Engineer: The target is an ERCC4 domain-containing protein from Collinsella, possibly just one domain of it: MLIVDSRQKAGKHVTKNKWWMEHRVPLVTMKLDFGDYQRPGSNISIDTKNSIQELVMDVGRDHARFVRECERAAAAGYRLLVLVESNEKYNDPAQLERWVSDVCKRCRMCSTPREKGRRCRRGTRPMQGQTLVKILATLEKKYGVRFEFTSKRNCAKRICEVLGIEYQ

The starting design is a 66-residue minibinder: DELAAFFRMMRRNSNDPEEMARTIKRSSLRRQLKAAGYTDEDLEREEKKDPELREFLRRLFRLLDR

The predicted pose of the binder on its target:
């Protein structure tokens, strides 16, 4: 059985919930002290992010809260896996290093070759892939947390594979 | 045994049935366990092994059945 954190919002996980229903994966809901998904008898807890931008917020702005979650997992003998719904190519650090913030993708102030490498004209200085790669490596070393990237399409299947849950 | 591991996980998260009942929203735990293939007989077997679990589940299911 797949254990799902009871505080998840129903409308935000439709694709995964549909996949599990279609593939005969029984779900049981209860409050989890860390992560979003577990299996009874496994020491792995999966915490999902719906984008790299969400990951950036958690490890940057919300760093202290994220570290406390890693520490709770470690104290309970769990390994926390952060599974990011983005693209499997980002499992390669060289690819992740080239990731560009979603803020900058929509911004036209730095899109020209002349502006390349300049300081952020908006003044917000969004985190880029170069910094993100370093932060993730530090968190893995300090707290034993691991990071993995998947597509939204494959996320539900990958959760089952990581936890050792059979599906049809 | 997956059911035994599940009850150990549940009690690790909370030893208070009222707290656990507040976190189980809009679903019956008994119904979800039945859908996962666990019968009332399976639950009774685990309760026999652990009287504290039996009392915890008795209180929990009363709260959920309200």
């Amino acid at each position: 059985m797949l254990i799902v954190d009871s505080r998840q919002k129903a409308g935000k996980h439709v694709t995964k919930n549909k996949w599990w229903m279609e593939h005969r994966v029984p779900l049981v809901t209860m409050k989890l002290d860390f992560g979003d998904y577990q299996r009874p008898g496994s020491n792995i807890s999966i915490d999902t992010k719906n984008s790299i931008q969400e990951l950036v917020m958690d490890v940057g702005r919300d760093h202290a809260r994220f570290v406390r979650e890693c520490e709770r997992a470690a104290a309970a003998g769990y390994r926390l896996l952060v599974l990011v719904e983005s693209n499997e190519k980002y499992n390669d650090p060289a690819q992740l290093e080239r990731w560009v913030s979603d803020v900058c993708k929509r911004c036209r102030m730095c899109s020209t070759p002349r502006e390349k490498g300049r300081r952020c004209r908006r003044g917000t200085r969004p985190m880029q892939g170069q910094t993100l790669v370093k932060i993730l490596a530090t968190l893995e070393k300090k707290y034993g947390v691991r990071f993995e990237f998947t597509s939204k399409r494959n996320c539900a299947k990958r959760i089952c594979e990581v936890l050792g849950i059979e599906y049809q | 045994d997956e059911l035994a591991a599940f009850f150990r996980m549940m009690r690790r998260n909370s030893n208070d049935p009222e707290e656990m009942a507040r976190t189980i929203k809009r679903s019956s735990l008994r119904r979800q366990l039945k859908a996962a293939g666990y019968t009332d007989e399976d639950l009774e077997r685990e309760e026999k092994k652990d009287p504290e679990l039996r009392e915890f589940l008795r209180r929990l299911f009363r709260l959920l059945d309200r």

Where does it sit?

Analyst: Its helices cover target strand residues I3, V28, T29, M30 and Q38, along with loop residues including M1, P26, K31 and P40. All structures and outcomes here are computed predictions, with no binding measurements behind them.

Engineer: Each step builds on the incumbent, the best design so far. What does the swap L33G do?

Analyst: L33, in binder helix 3, rests against target M1. The swap is computed to be strongly unfavorable, and the binder has no reliable placement. Glycine probably costs both nonpolar contact and helix stability.

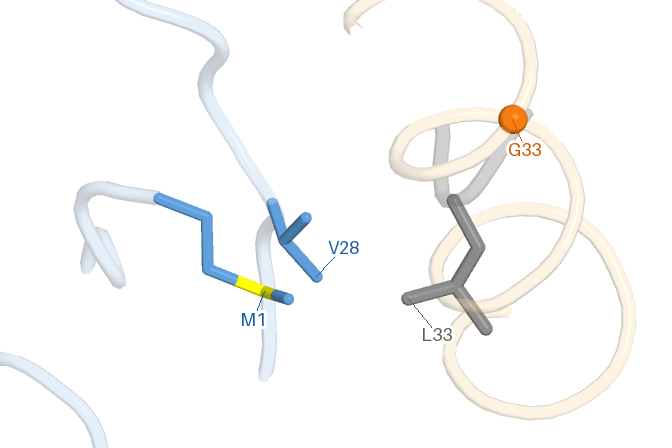
L33G is overlaid on the earlier pose near target M1 and V28, with the old side chain gray, the new residue orange and target residues blue. These views use one predicted model apiece and draw its polar contacts as dashes; the text goes by what most predictions agree on, which may be fewer bonds.

Engineer: And F6L, in helix 1?

Analyst: F6 spans target M1, I3, V28, M30 and P40. Leucine is computed to be about neutral, so the incumbent stays. It keeps M1, I3 and P40, which suggests that the ring's extra reach is dispensable.

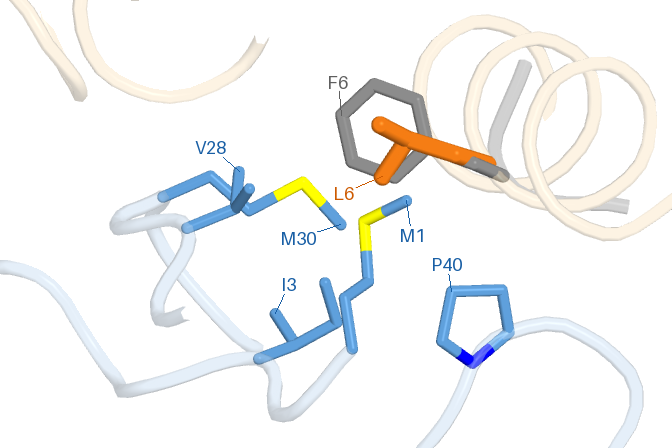
F6L is shown with target M1, I3, V28, M30 and P40.

Engineer: What about N13Q, I24V and Q32A together?

Analyst: N13 in helix 1 hydrogen-bonds to the target's K31 backbone, and loop residue I24 grazes target T29. Q32 in helix 3 touches target V28 and hydrogen-bonds to T29. This step is computed to be favorable, and all three swaps carry forward.

Q13 now lies against target K31, V24 meets V28, and A32 makes only light contacts. Binder E2 gains a salt bridge to target R39, while binder T23 shifts from target S6 and K31 to M30. New packing may offset the lost hydrogen bonds, but no single swap can be credited.

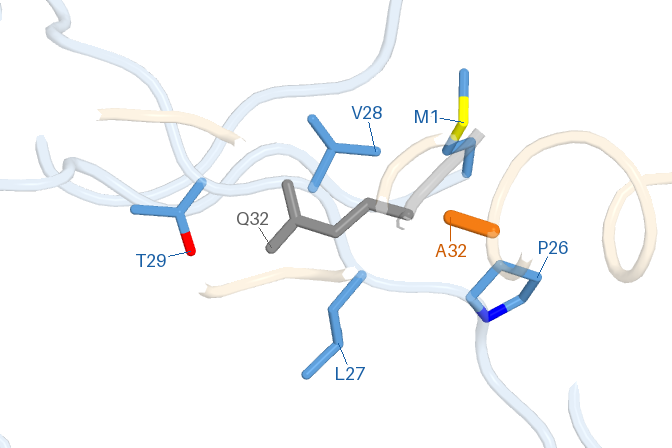
Q32A is shown with target M1, P26, L27, V28 and T29.

Engineer: How do E2D, F6Y and A36M fare?

Analyst: Besides its salt bridge, E2 hydrogen-bonds to the target's M1 backbone. F6 covers the nonpolar patch around target I3, and A36 in helix 3 brushes target M1 and P26. The set is computed to be strongly unfavorable, leaving no dependable pose. A shorter acid, a buried hydroxyl or added bulk could each be responsible.

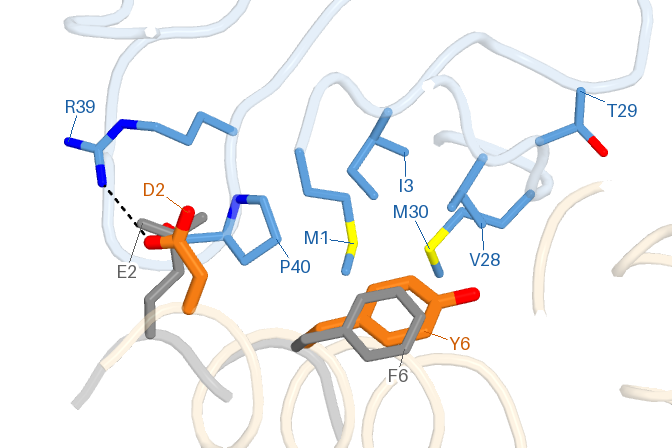
F6Y and E2D appear near target M1, I3, M30, R39 and P40.

Engineer: And F6L with S27R and L33W?

Analyst: F6 covers that same patch. In helix 3, S27 skims target L27 and T29, and L33 touches target M1. Computed to be strongly unfavorable, this variant has no convincing docked position. Since F6L alone is neutral, suspicion falls on the two bulky additions.

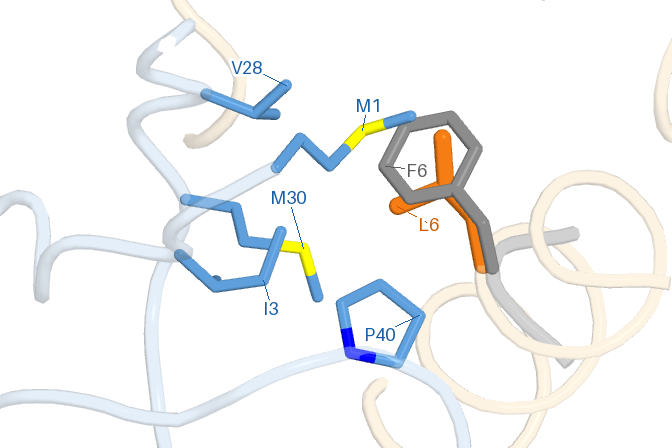
F6L appears among target M1, I3, V28, M30 and P40.

Engineer: What of T23N, S27I and A32I?

Analyst: T23 in helix 2 leans on target M30, while S27 and A32 lightly touch the strand around target L27. The step is computed to be strongly unfavorable, with the binder's position unresolved. Branched side chains may crowd that close approach, though T23N could also contribute.

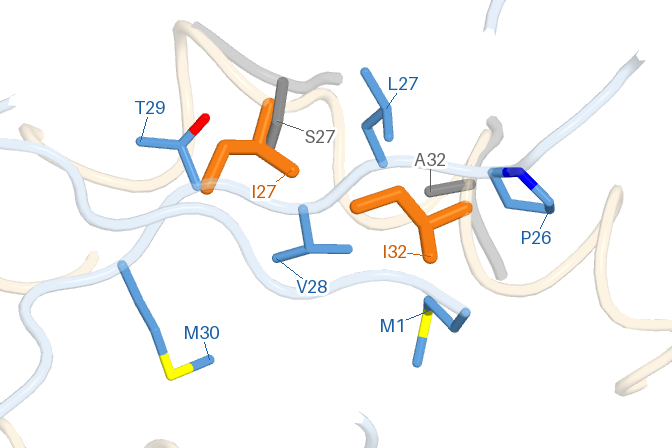
A32I and S27I are overlaid on the earlier pose near target P26, L27, V28 and T29.

Engineer: What does M9F do alone?

Analyst: M9 in helix 1 sits against target I3 and M30. The swap is computed to be unfavorable and is dropped. The ring adds target L32, Q38 and P40, but binder E2 loses its salt bridge and Q13 leaves target K31. Fitting it beside binder F6 may disturb neighboring contacts.

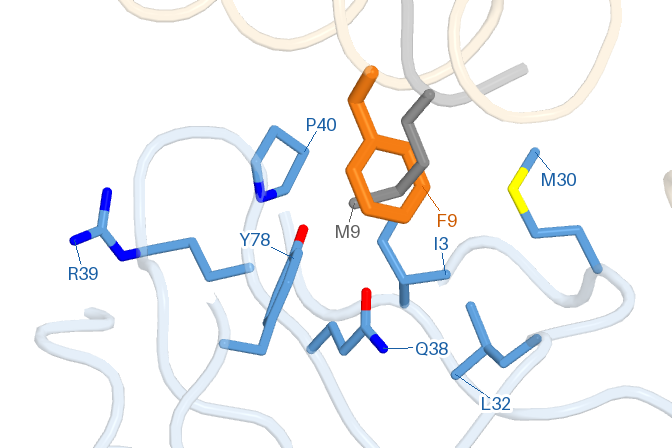
M9F is shown with target I3, M30, L32, Q38 and P40.

Engineer: And A35I, in helix 3?

Analyst: A35 touches target P26. Isoleucine is computed to be favorable and joins the incumbent. It keeps P26 and reaches target R24, plausibly burying more surface against that loop.

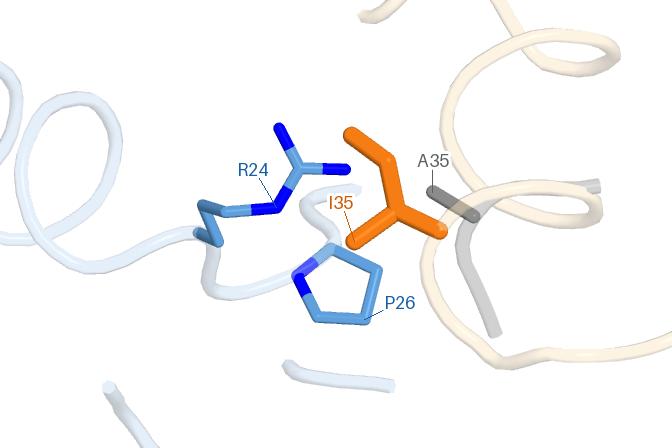
A35I is shown beside target R24 and P26.

Engineer: How about M9V?

Analyst: M9 still bridges target I3 and M30. Valine is computed to be strongly unfavorable, and no trustworthy pose emerges. It is probably too short to span them, and its beta branch suits a helix poorly.

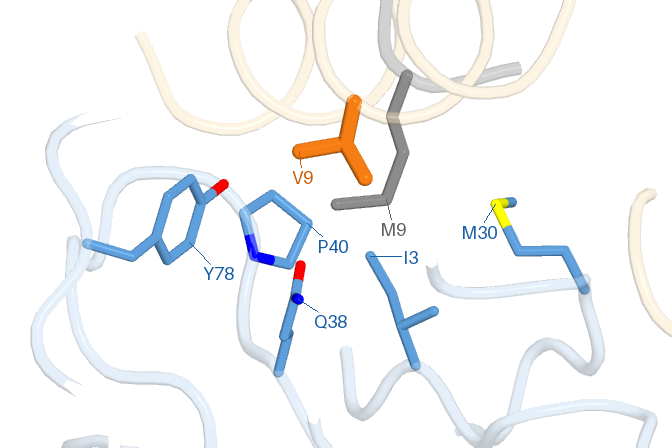
M9V appears near target I3, M30, Q38 and P40.

Engineer: What happens with S14N?

Analyst: S14 sits in a binder loop without steady target contact. The swap is computed to be unfavorable. Asparagine grazes target M30 and K31, while binder E2 loses packing against target R39 and P40, and T23 against M30. The marginal new contact may nudge the binder off better ones.

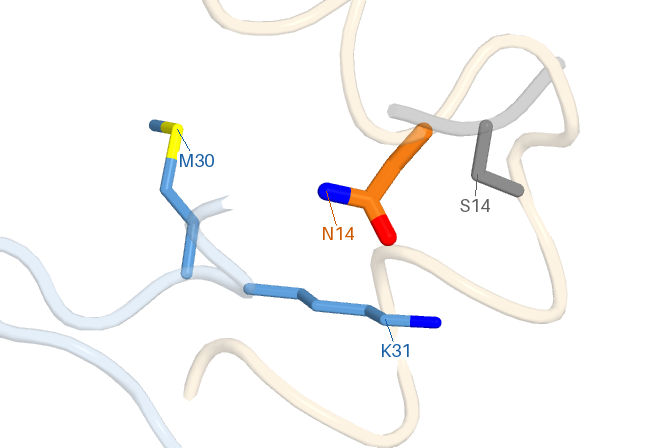
S14N is shown beside target M30 and K31.

Engineer: And M10L, S27V and I35V?

Analyst: M10 in helix 1 contacts target M30, S27 now meets target V28, and I35 covers target R24 and P26. Together they are computed to be strongly unfavorable, with no reliable placement. Lost reach at 10 or 35, or branching at 27, might explain it.

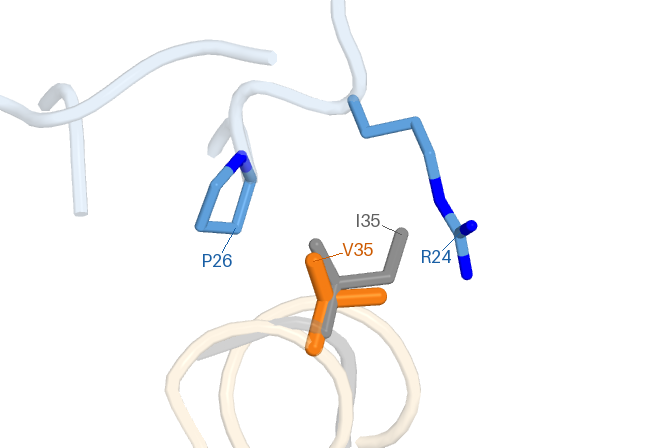
I35V appears beside target R24 and P26.

Engineer: What about M9Q?

Analyst: Replacing the methionine that lies on target I3 and M30 is computed to be unfavorable. Glutamine keeps M30 and hydrogen-bonds to target Q38, but gives up I3, and binder I35 leaves target R24. The polar bond apparently does not repay the lost packing.

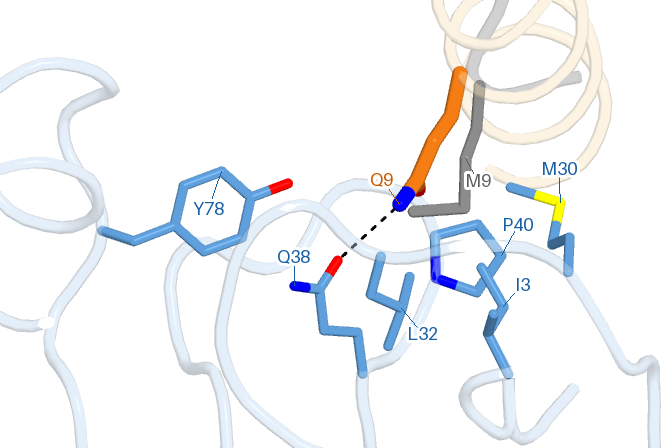
M9Q is shown with target I3, M30 and Q38.

Engineer: And M9Q combined with Q13L and A32E?

Analyst: M9 touches target I3 and M30, Q13 touches target M30 and K31, and A32 skims the surface around target L27. The combination is computed to be strongly unfavorable. Q9 contacts target I3 and bonds to Q38, L13 meets target M30 and L32, and E32 bonds to the target's L27 backbone. The drop exceeds that of M9Q alone, implicating the added swaps, perhaps through partial burial of glutamate's charge.

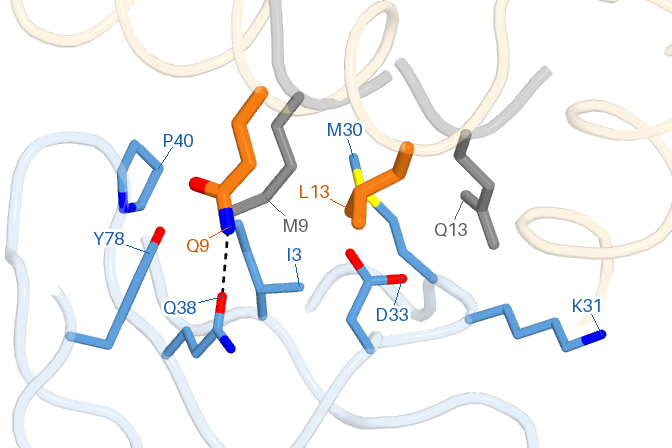
M9Q and Q13L appear near target I3, M30, K31 and Q38.

Engineer: What do F6L, M9F and T23S do together?

Analyst: F6 and M9 share target I3 and M30, while T23 touches M30 and bonds through its backbone to target T29. This step is computed to be favorable and becomes the incumbent.

L6 retreats to target M1 and P40, and F9 covers I3, M30, L32, Q38 and P40. Binder S23 and K25 hydrogen-bond to the target backbone at K31 and T29, although E2 loses its polar contacts. Neither F6L nor M9F helps alone, so leucine may make room for the ring at 9. The contribution of T23S cannot be separated.

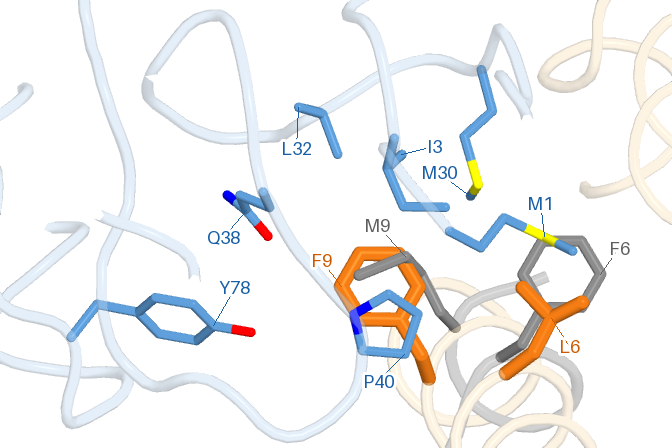
M9F and F6L are shown with target M1, I3, M30, L32, Q38 and P40.

Engineer: How does F9I fare?

Analyst: F9 stretches from target I3 and M30 to L32, Q38 and P40. Isoleucine is computed to be strongly unfavorable. It retains only I3, suggesting that a compact, branched side chain cannot fill this space.

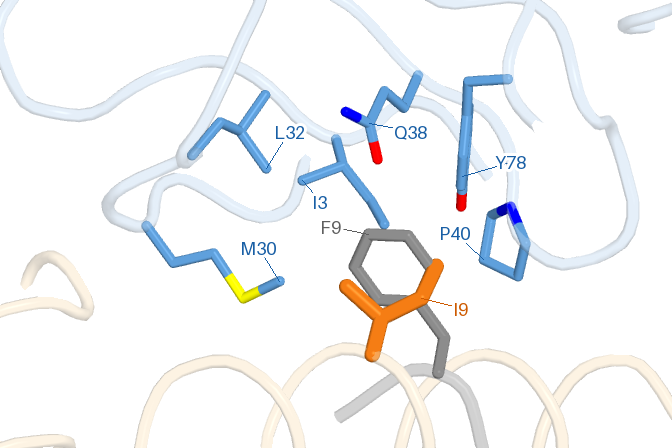
F9I appears among target I3, M30, L32, Q38 and P40.

Engineer: And R30E, in helix 3?

Analyst: Binder R30 has no persistent target contact. The swap is computed to be favorable and is kept. Glutamate has none either. Elsewhere, binder M10 gains target M30 and binder Y38 gains target M1, while other contacts lapse, including a backbone bond from S23. The contacts do not clearly explain the gain.

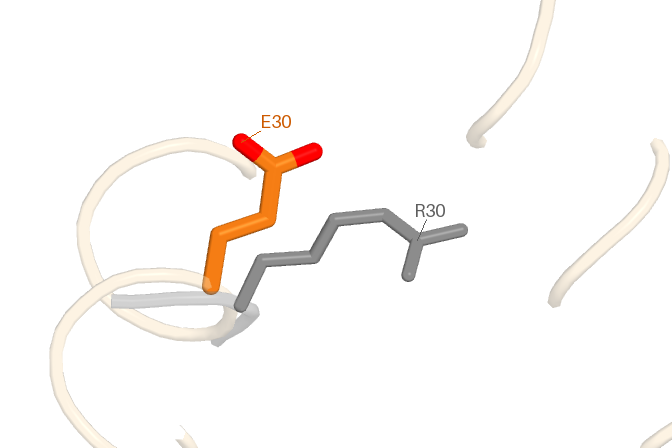
R30E is shown with no target residue close enough to draw.

Engineer: What about R12T, M20N and A36W?

Analyst: R12 in helix 1 grazes target Y78, M20 in helix 2 rests on target M30, and A36 brushes target M1 and P26. The set is computed to be strongly unfavorable. T12 and N20 make no lasting contact, while W36 presses on M1 and P26 and binder I35 loses target R24. Lost methionine packing or a wedging tryptophan could be the cause.

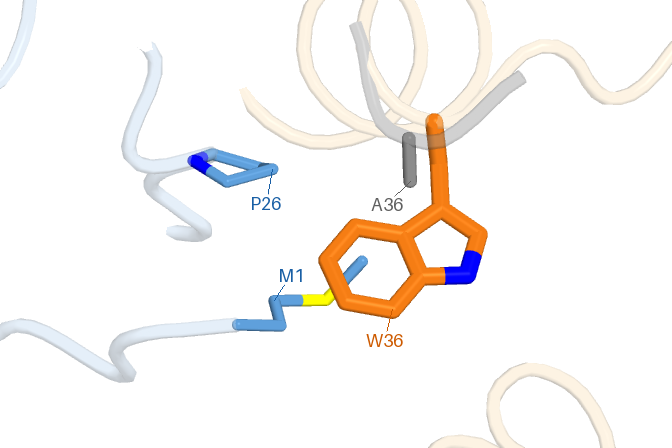
A36W is shown beside target M1 and P26.

Engineer: And R66A?

Analyst: R66, at the binder's C-terminus, makes no steady target contact. Alanine is computed to be about neutral, so the incumbent stands. It makes none either, presumably being too remote to matter.

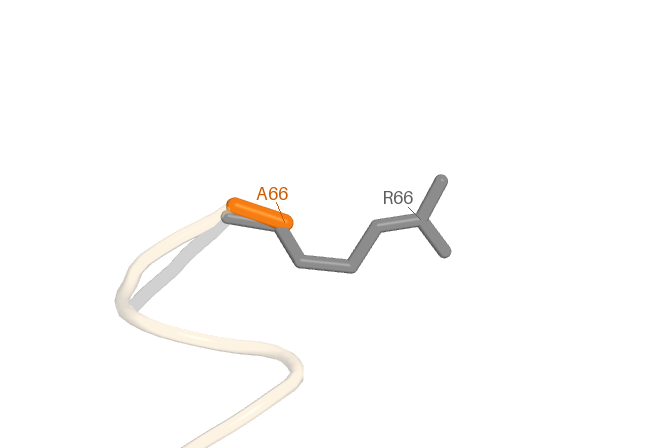
R66A appears with no target residue near enough to draw.

Engineer: Which design comes out best overall?

Analyst: The one carrying F6L, M9F, N13Q, T23S, I24V, R30E, Q32A and A35I: DELAALFRFMRRQSNDPEEMARSVKRSSLERALKIAGYTDEDLEREEKKDPELREFLRRLFRLLDR

It is computed to be far more favorable than the start, with a confidently predicted interface.

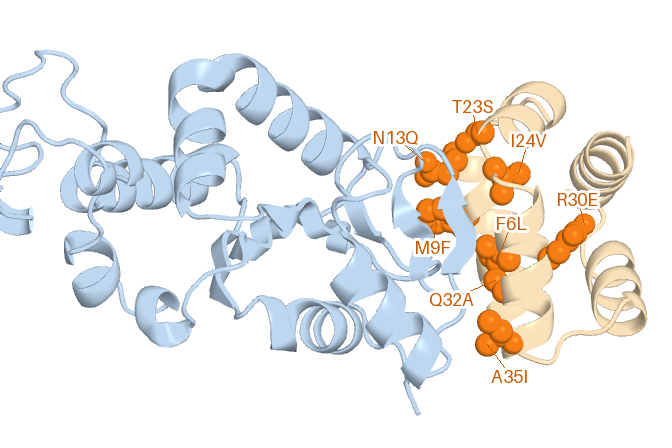
The whole final complex shows the target in pale blue, the binder in pale orange and side chains changed from the start as orange spheres.

Engineer: So what does this target want from a binder?

Analyst: The predictions favor nonpolar cover over target M1, I3, V28, M30 and P40. At the center is an aromatic ring at binder position 9, favored in the company of L6 and S23. Binder M10, M20 and V24 surround target M30, L29 covers target V28, and the branched I35 reaches target R24 and P26. Binder E2, S23, K25 and S28 add hydrogen bonds to the target backbone. Glutamate is preferred to arginine at binder position 30, for unclear reasons.

They disfavor beta-branched or polar residues at binder position 9, phenylalanine at both 6 and 9, glycine at 33 and asparagine at 14. Keeping 27, 32 and 36 small also looks prudent, though that evidence comes only from combined swaps.